# Designing a minibinder against CheD

The target is the chemoreceptor glutamine deamidase CheD from Cytophagales.

Target sequence: MRTHVLNIGEVKTDATPSIFTCFGLGSCIGLFVQDRATGISGGAHILLPEDVKANAKDGKCYNVKDALERLFMHFIRGGSTLDTLRAKFVGGANIITASGNVGEKNIRSVIDHLVAHRIFIAALDVGGSSSRTAHFHSCTSELRVRTAENNQYKIF

Starting binder sequence: QRPSSSVFREDSDKGIKKIQKKAIKFLKKNGFKVKEKKDKDEDDPDVIEKVILENKKGDVLKYKTYKQGLIVVVDEDGKNEDLLEKLFKAVK

A model of the two together, with the target as the first chain:
């Protein structure tokens, strides 16, 4: 089974059984998208809370708009239509109480973009004050999440 | 057992009420009854309304309305994931 570690700004897809992993999701979002009709899945590690049009010279996708455009390109090239996509996502914690609500802004941005594209959000594990590690298993469609303080995984 | 959800977004009070009416009607057609309505959620201060629905099997769905027009239907037991996808497609 192939494993993809998603660093900040990375987007990866795979048409074969895969695990997509995001470590250290504080205010960041781990977004996972799957087309059960084609078997293609993918994920993104999103940093920015708003739709900032960044001219990223490193080819990375730091906001949800860029990440979704990259994911859609891969899904369509792999034979998907976008009406059978579904998503799960995790993160958006407020780790530092004095830093504002960056996690909440990230959560809102992800939801707004997914709903605008009519993508079913099948599960989410968001907010709070704890950093998360997430593994999305494409074969089972399971999103496995733990916090730094708890070694037990919750399954979504 | 894994939780599942269905998520909606509306900008206006009329749109929020319309989505709620359509969603509850759809869930009633699929065997759910409204068991409780609250105008807040003690566990989540951003929730401005919560409707609890239950079917004859004891499955529970929580219809949560948040500030700023976010609506989340939560299935904490995950027994109705396919129904929640159908709900999403039927309402929007």
């Amino acid at each position: 089974m192939r494993t993809h570690v998603l660093n900040i700004g990375e987007v990866k897809t795979d048409a074969t059984p895969s695990i997509f992993t995001c470590f250290g999701l504080g205010s960041c979002i781990g977004l996972f998208v799957q087309d059960r009709a084609t078997g293609i899945s993918g994920g993104a590690h999103i940093l920015l809370p708003e739709d900032v049009k960044a001219n990223a010279k490193d080819g990375k996708c730091y906001n949800v708009k860029d990440a979704l455009e990259r994911l859609f390109m891969h899904f369509i090239r792999g034979g998907s239509t976008l009406d059978t996509l579904r998503a799960k996502f995790v993160g958006g914690a407020n780790i530092i109480t004095a830093s504002g609500n960056v996690g909440e802004k990230n959560i809102r941005s992800v939801i707004d973009h997914l709903v605008a594209h009519r993508i079913f959000i099948a599960a989410l594990d968001v907010g709070g004050s704890s950093s998360r590690t997430a593994h999305f298993h494409s074969c089972t469609s399971e999103l496995r999440v733990r916090t730094a303080e708890n070694n037990q995984y919750k399954i979504f | 057992q894994r939780p599942s959800s269905s998520v909606f977004r509306e900008d206006s009070d009329k749109g929020i009420k319309k989505i709620q009416k359509k969603a509850i009607k759809f869930l009633k057609k699929n065997g759910f009854k409204v068991k409780e309505k609250k105008d807040k959620d003690e566990d989540d201060p951003d929730v401005i309304e919560k409707v609890i629905l239950e079917n004859k099997k004891g499955d529970v769905l929580k219809y949560k309305t948040y500030k700023q027009g976010l609506i989340v239907v939560v299935d904490e037991d995950g027994k109705n994931e396919d129904l929640l996808e159908k709900l999403f497609k039927a309402v929007k």

However plausible they look, the structures and binding effects described here are computed predictions, not measurements.

## Step 1: S5T and E85D

Q: Binder S5, in the first strand, hydrogen-bonds to the backbone of target I121 and A122. Binder E85, in the second helix, forms salt bridges with target R36 and R86 and rests against F120. Is the S5T, E85D variant predicted to bind more strongly than the starting design?

A: No, much more weakly, and it cannot be placed reliably on the target. Aspartate keeps the charge but may be too short to reach the arginines, though the two replacements cannot be judged separately.

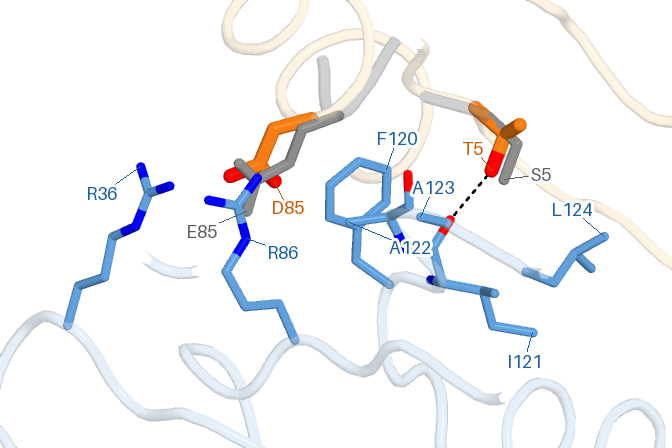
S5T and E85D near target R36, R86, F120 and A122, with old side chains gray, new ones orange and target residues blue. These views use one predicted model apiece and draw its polar contacts as dashes; a bond that most other predictions lack is treated as absent in the text.

## Step 2: S6A

Q: Binder S6, in the first strand, only grazes target F120 and I121. True or false: the S6A variant is predicted to bind less tightly than the starting design.

A: False; predicted binding is roughly equal. Alanine grazes the same residues, suggesting that the serine hydroxyl contributes little. S6 stays.

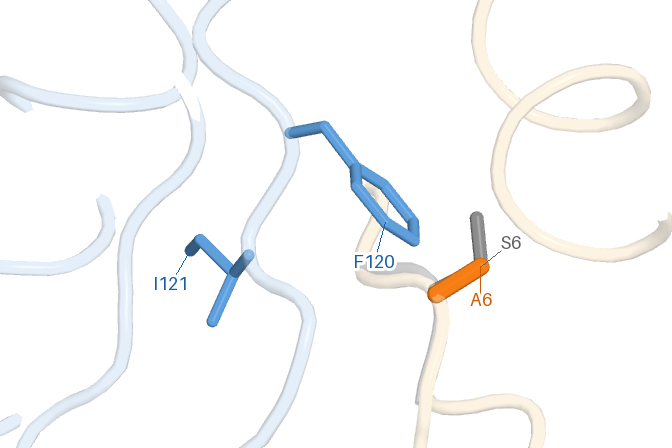
S6A beside target F120 and I121.

## Step 3: S5Y and D82W

Q: Binder S5 bonds to the target backbone at I121 and A122, while binder D82, in the second helix, just brushes target R36. Judge the S5Y, D82W variant: does predicted binding drop?

A: Yes, it drops sharply, and no dependable complex emerges. Either large ring might crowd the interface, and D82W also removes a negative charge near the target's arginine.

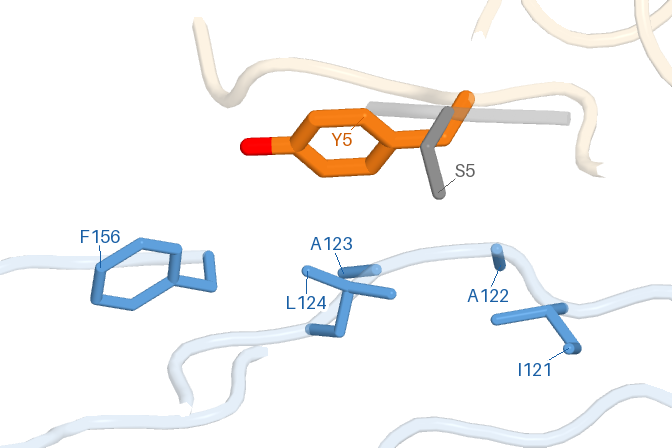
S5Y with target I121 to L124 and F156.

## Step 4: S5F and E85F

Q: Binder S5 hydrogen-bonds to the target's backbone, and binder E85 pairs with target R36 and R86. Would the S5F, E85F variant be a stronger or a weaker candidate for binding?

A: Weaker, the prediction suggests. F5 keeps the backbone-to-backbone bond with target A122 and lies against A122 and A123, but loses the bond to I121. F85 contacts target R86 and F120 yet cannot form salt bridges. Losing that charge pairing is a plausible cost, although it is not tested alone.

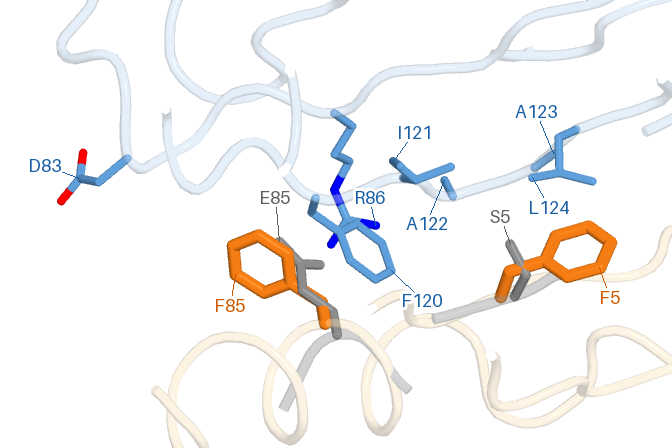
S5F and E85F among target R86 and F120 to L124.

## Step 5: R9F and L70I

Q: Binder R9, in the first strand, forms a salt bridge with target D112 and lies against the like-charged R108. Binder L70, in the fifth strand, contacts target I111. What is your best estimate: does R9F with L70I strengthen, weaken or preserve binding?

A: Weakens it greatly, by this estimate, leaving the binder's position uncertain. Phenylalanine cannot pair with D112, which may outweigh any relief from repulsion by R108. The different branching of isoleucine could also matter.

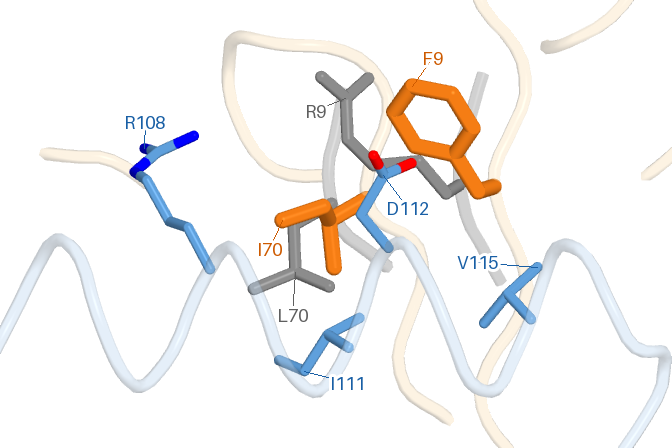
R9F and L70I facing target R108, I111, D112 and V115.

## Step 6: Q68S and F88L

Q: Binder Q68, in a loop, lightly touches target R108. Binder F88, in the second helix, sits against target R118, I119 and F120. Tell me whether Q68S with F88L affects how the binder binds.

A: It seems to: predicted binding weakens greatly, with no trustworthy placement. Leucine may be unable to cover the surface that the flat ring does, but Q68S could share the responsibility.

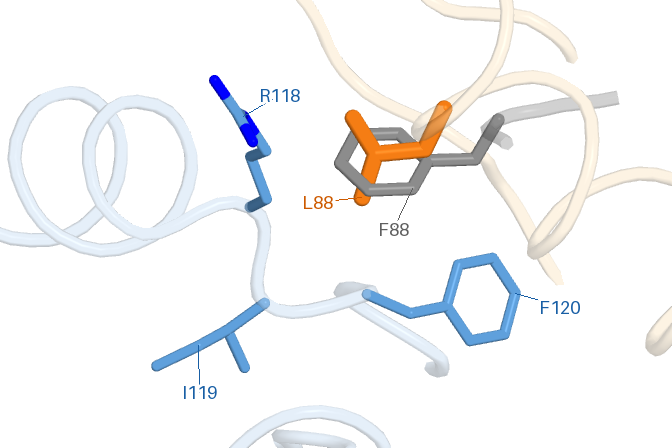
F88L beside target R118, I119 and F120.

## Step 7: R2Y and S5T

Q: Binder R2, in the N-terminal loop, leans on target I155 and F156, close to the target's positive K88. Binder S5 bonds to the backbone of target I121 and A122. Is the R2Y, S5T variant predicted to be a stronger binder than the starting design?

A: Yes, stronger. Y2 keeps the hydrophobic contacts, removes the like-charge pairing and hydrogen-bonds to target E142. T5 retains the serine's bonds and adds another to the backbone of A122. Either could help, and both carry forward in the new best design so far. Threonine's acceptability here also points toward E85D as the trouble in step 1.

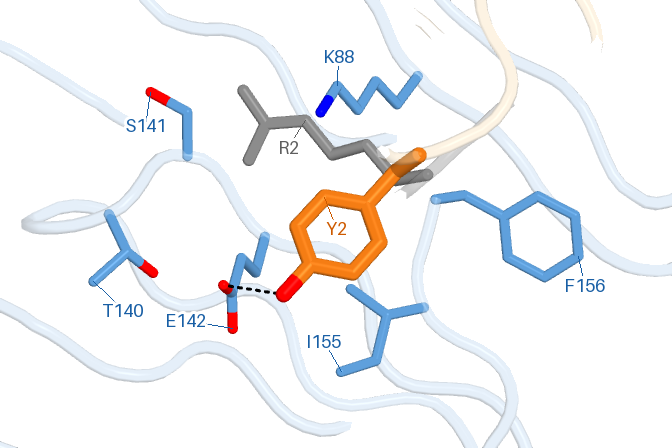
R2Y near target K88, E142, I155 and F156.

## Step 8: Y2V

Q: Binder Y2 hydrogen-bonds to target E142 and nestles against E142, I155 and F156. True or false: the Y2V variant is predicted to bind less tightly than the best design so far.

A: True, it binds less tightly in the prediction. Valine still touches I155 and F156 but loses E142. Like tyrosine it is uncharged, so avoiding repulsion by target K88 is apparently not enough; reach and a polar tip may matter too.

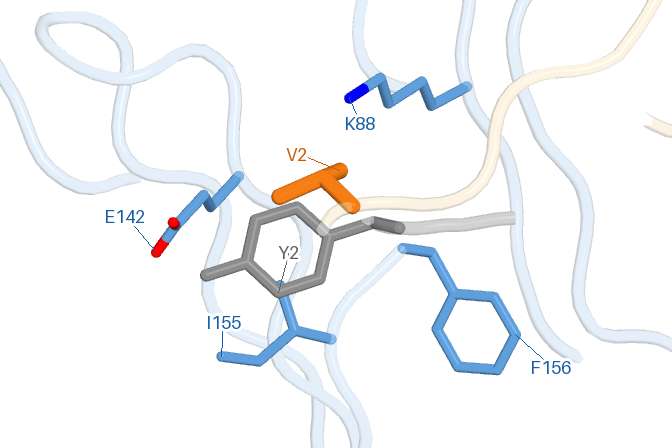
Y2V with target K88, E142, I155 and F156.

## Step 9: Y2R, T5S, R9F and F88H

Q: Binder Y2 bonds to target E142, and T5 to the backbone of target I121 and A122. Binder R9 now contacts target V115 as well as pairing with D112, while binder F88 covers target R118 to F120. Judge the Y2R, T5S, R9F, F88H variant: does predicted binding drop?

A: Yes, steeply, and the model finds no convincing arrangement. Y2R and T5S simply restore the starting residues, so suspicion falls on R9F, which removes a salt bridge, and F88H, which brings a smaller, more polar ring.

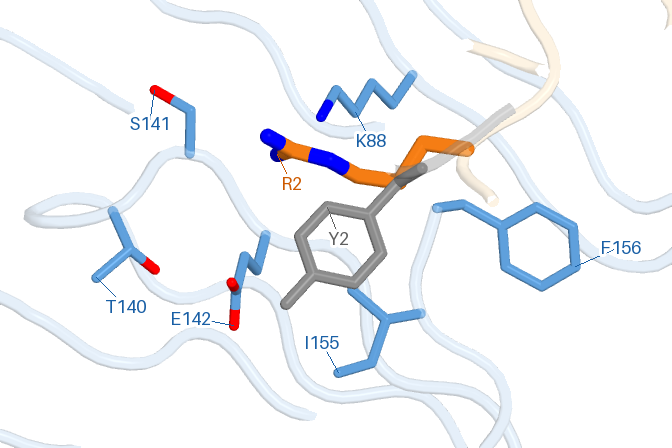
Y2R near target K88, E142, I155 and F156.

## Step 10: L84A

Q: Binder L84, in the second helix, makes only marginal contact with target F120 in the best design so far. Would the L84A variant be a stronger or a weaker candidate for binding?

A: Weaker, going by the prediction. Yet alanine does settle against F120, so the contacts do not explain the decline.

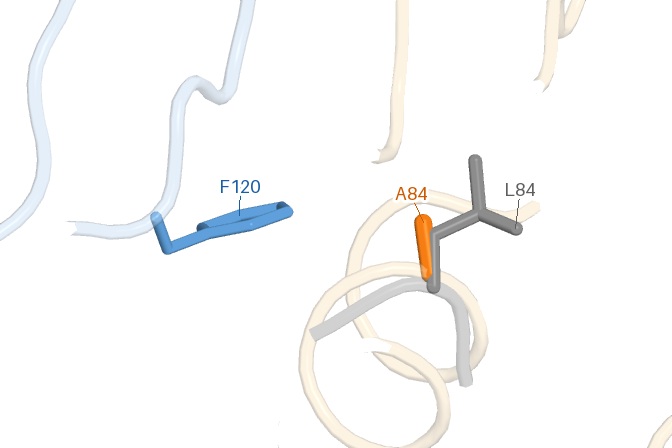
L84A beside target F120.

## Step 11: T5F and R9N

Q: Binder T5 hydrogen-bonds to the backbone of target I121 and A122, and binder R9 engages target D112 and V115. By your best estimate, does T5F with R9N strengthen, weaken or preserve binding?

A: Weakens it greatly, by this estimate. F5 touches target A123 but gives up the hydrogen bonds. N9 keeps contact with V115 and trades the salt bridge for a neutral hydrogen bond to D112. Binder Q68 gains a backbone hydrogen bond with target R108, apparently too little to offset these losses.

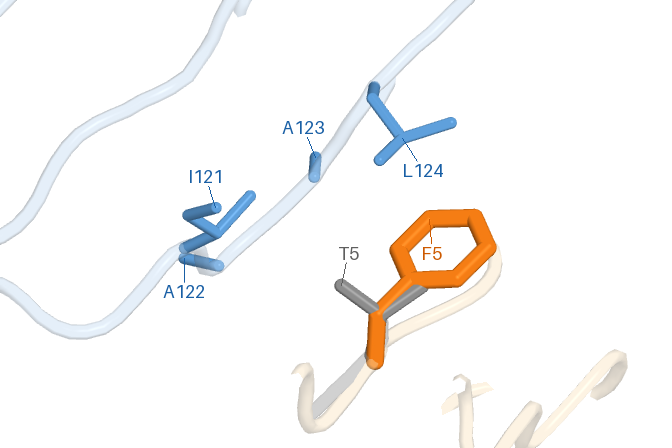
T5F alongside target I121 to L124.

## Step 12: K92I

Q: Binder K92, the C-terminal residue, only skims target V115 in the best design so far. Tell me whether K92I affects how the binder binds.

A: It seems to: predicted binding improves. I92 rests against target R118 and makes a backbone hydrogen bond with it, while binder T5 gains contact with target L124. Lysine made such a bond in the starting design, so the likelier advantage is a nonpolar side chain that can lie along the arginine without repelling it. K92I joins the best design so far.

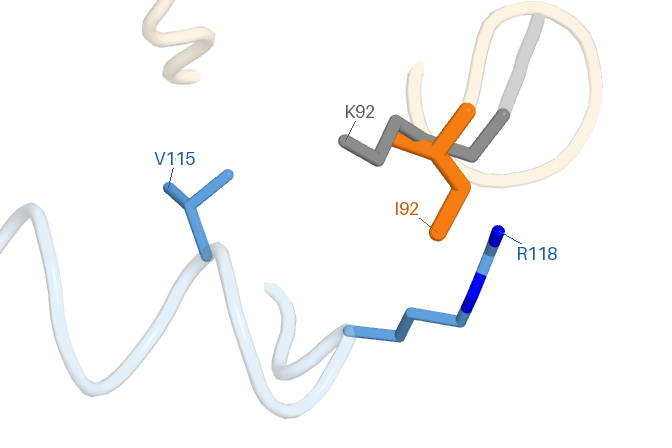
K92I near target V115 and R118.

## Step 13: T5F and L84Q

Q: Binder T5 bonds to target I121 and A122 and touches L124, while binder L84 now sits against target F120. Is the T5F, L84Q variant predicted to bind more strongly than the best design so far?

A: No, more weakly. Q84 keeps the F120 contact. F5 lies against target A123 and L124 but loses the hydrogen bonds, and in this setting the ring's contacts may not repay that loss.

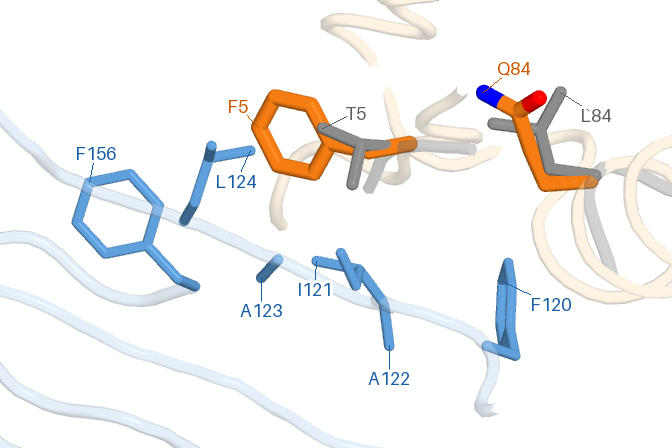
T5F and L84Q with target F120 to L124 and F156.

## Step 14: Y2D, T5M, L84I and F88Y

Q: Binder Y2 contacts target E142, I155 and F156, and T5 bonds to the target's backbone. Binder L84 and F88 both meet target F120, with F88 also reaching R118 and I119. True or false: the Y2D, T5M, L84I, F88Y variant is predicted to bind less tightly than the best design so far.

A: True, far less tightly, and its placement is unreliable. Aspartate may repel target E142, methionine lacks threonine's hydroxyl, and tyrosine adds a hydroxyl that may not fit. No single replacement can be blamed.

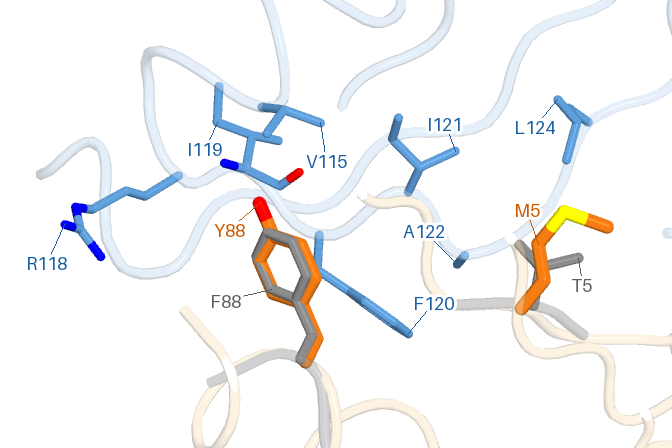
T5M and F88Y, laid onto the earlier design's pose, near target R118 to A122 and L124.

## Step 15: Y2R and L84Q

Q: Binder Y2 bonds to target E142 and leans on I155 and F156, while binder L84 touches target F120. Judge the Y2R, L84Q variant: does predicted binding drop?

A: No, it holds steady. R2 keeps the I155 and F156 contacts and hydrogen-bonds to the backbone of target T140, though it sits near the target's positive R36 and K88. Q84 still meets F120, and binder T5 loses touch with target L124. Arginine's length and new bond may make up for the loss of E142. Neither replacement is kept at this step.

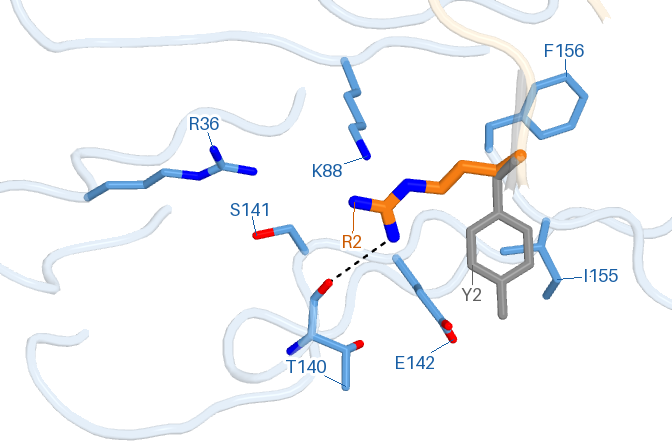
Y2R among target R36, K88, T140, I155 and F156.

## Step 16: Y2R, T5F, L70T and L84Q

Q: Binder Y2 bonds to target E142, and T5 to the backbone of target I121 and A122. Binder L70 contacts target I111, and binder L84 meets target F120. Would the Y2R, T5F, L70T, L84Q variant be a stronger or a weaker candidate for binding?

A: Stronger, the prediction suggests, and all four replacements are kept. F5 loses the hydrogen bonds but spreads across target A122, A123, L124 and F156. Binder R2 retains target I155 and F156, and binder P3 gains contact with F156. Q84 stays against F120, T70 only brushes I111, and binder E81 loses its salt bridge with target R86.

Earlier variants with F5 all fared worse, and Y2R with L84Q made no appreciable difference, so the gain seems to depend on the combination. The smaller T70 may let the binder settle so that F5 fits more fully, but L70T is never tested alone.

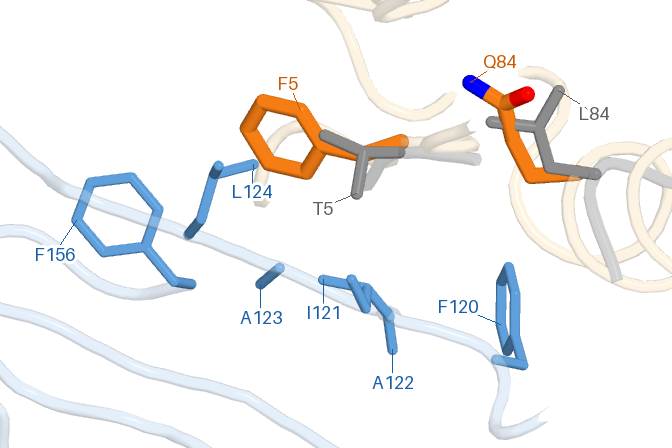
T5F and L84Q with target F120 to L124 and F156.

## The resulting design

The design from step 16 is the best overall, with a confidently modelled interface and far better predicted binding than the start. Its net replacements are S5F, L70T, L84Q and K92I.

Final binder sequence: QRPSFSVFREDSDKGIKKIQKKAIKFLKKNGFKVKEKKDKDEDDPDVIEKVILENKKGDVLKYKTYKQGTIVVVDEDGKNEDLQEKLFKAVI

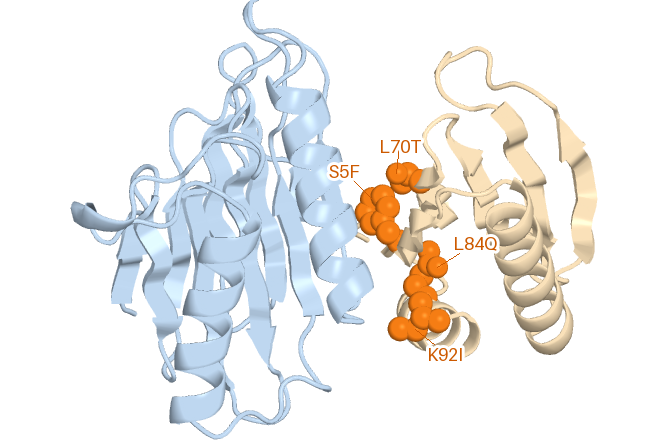
The whole final complex, with the target pale blue, the binder pale orange and side chains that differ from the start as orange spheres.

## What CheD wants from a binder

The predictions favor nonpolar contact along target R118 to L124 and at I155 and F156, supported by salt bridges. On the binder's first strand, V7 meets target I111 and I121, and R9 pairs with D112. On its second helix, E85 pairs with target R36 and R86, and F88 covers R118 to F120. Every variant that replaces R9, E85 or F88 fares worse, though always alongside other replacements, so keeping them is the cautious choice.

At binder position 2, the predictions favor a long side chain with a polar tip, tyrosine or arginine, over valine. Position 5 suits a small hydroxyl residue that bonds to the target's backbone, or phenylalanine when it also reaches target F156, as it does alongside R2, T70 and Q84. Position 92 favors isoleucine over lysine beside target R118, and position 84 accepts leucine or glutamine against target F120.

The predictions argue against shrinking position 2 to valine or position 84 to alanine, giving up the salt bridges of binder R9 and E85, and adding bulk at position 5 without regard to the rest of the interface.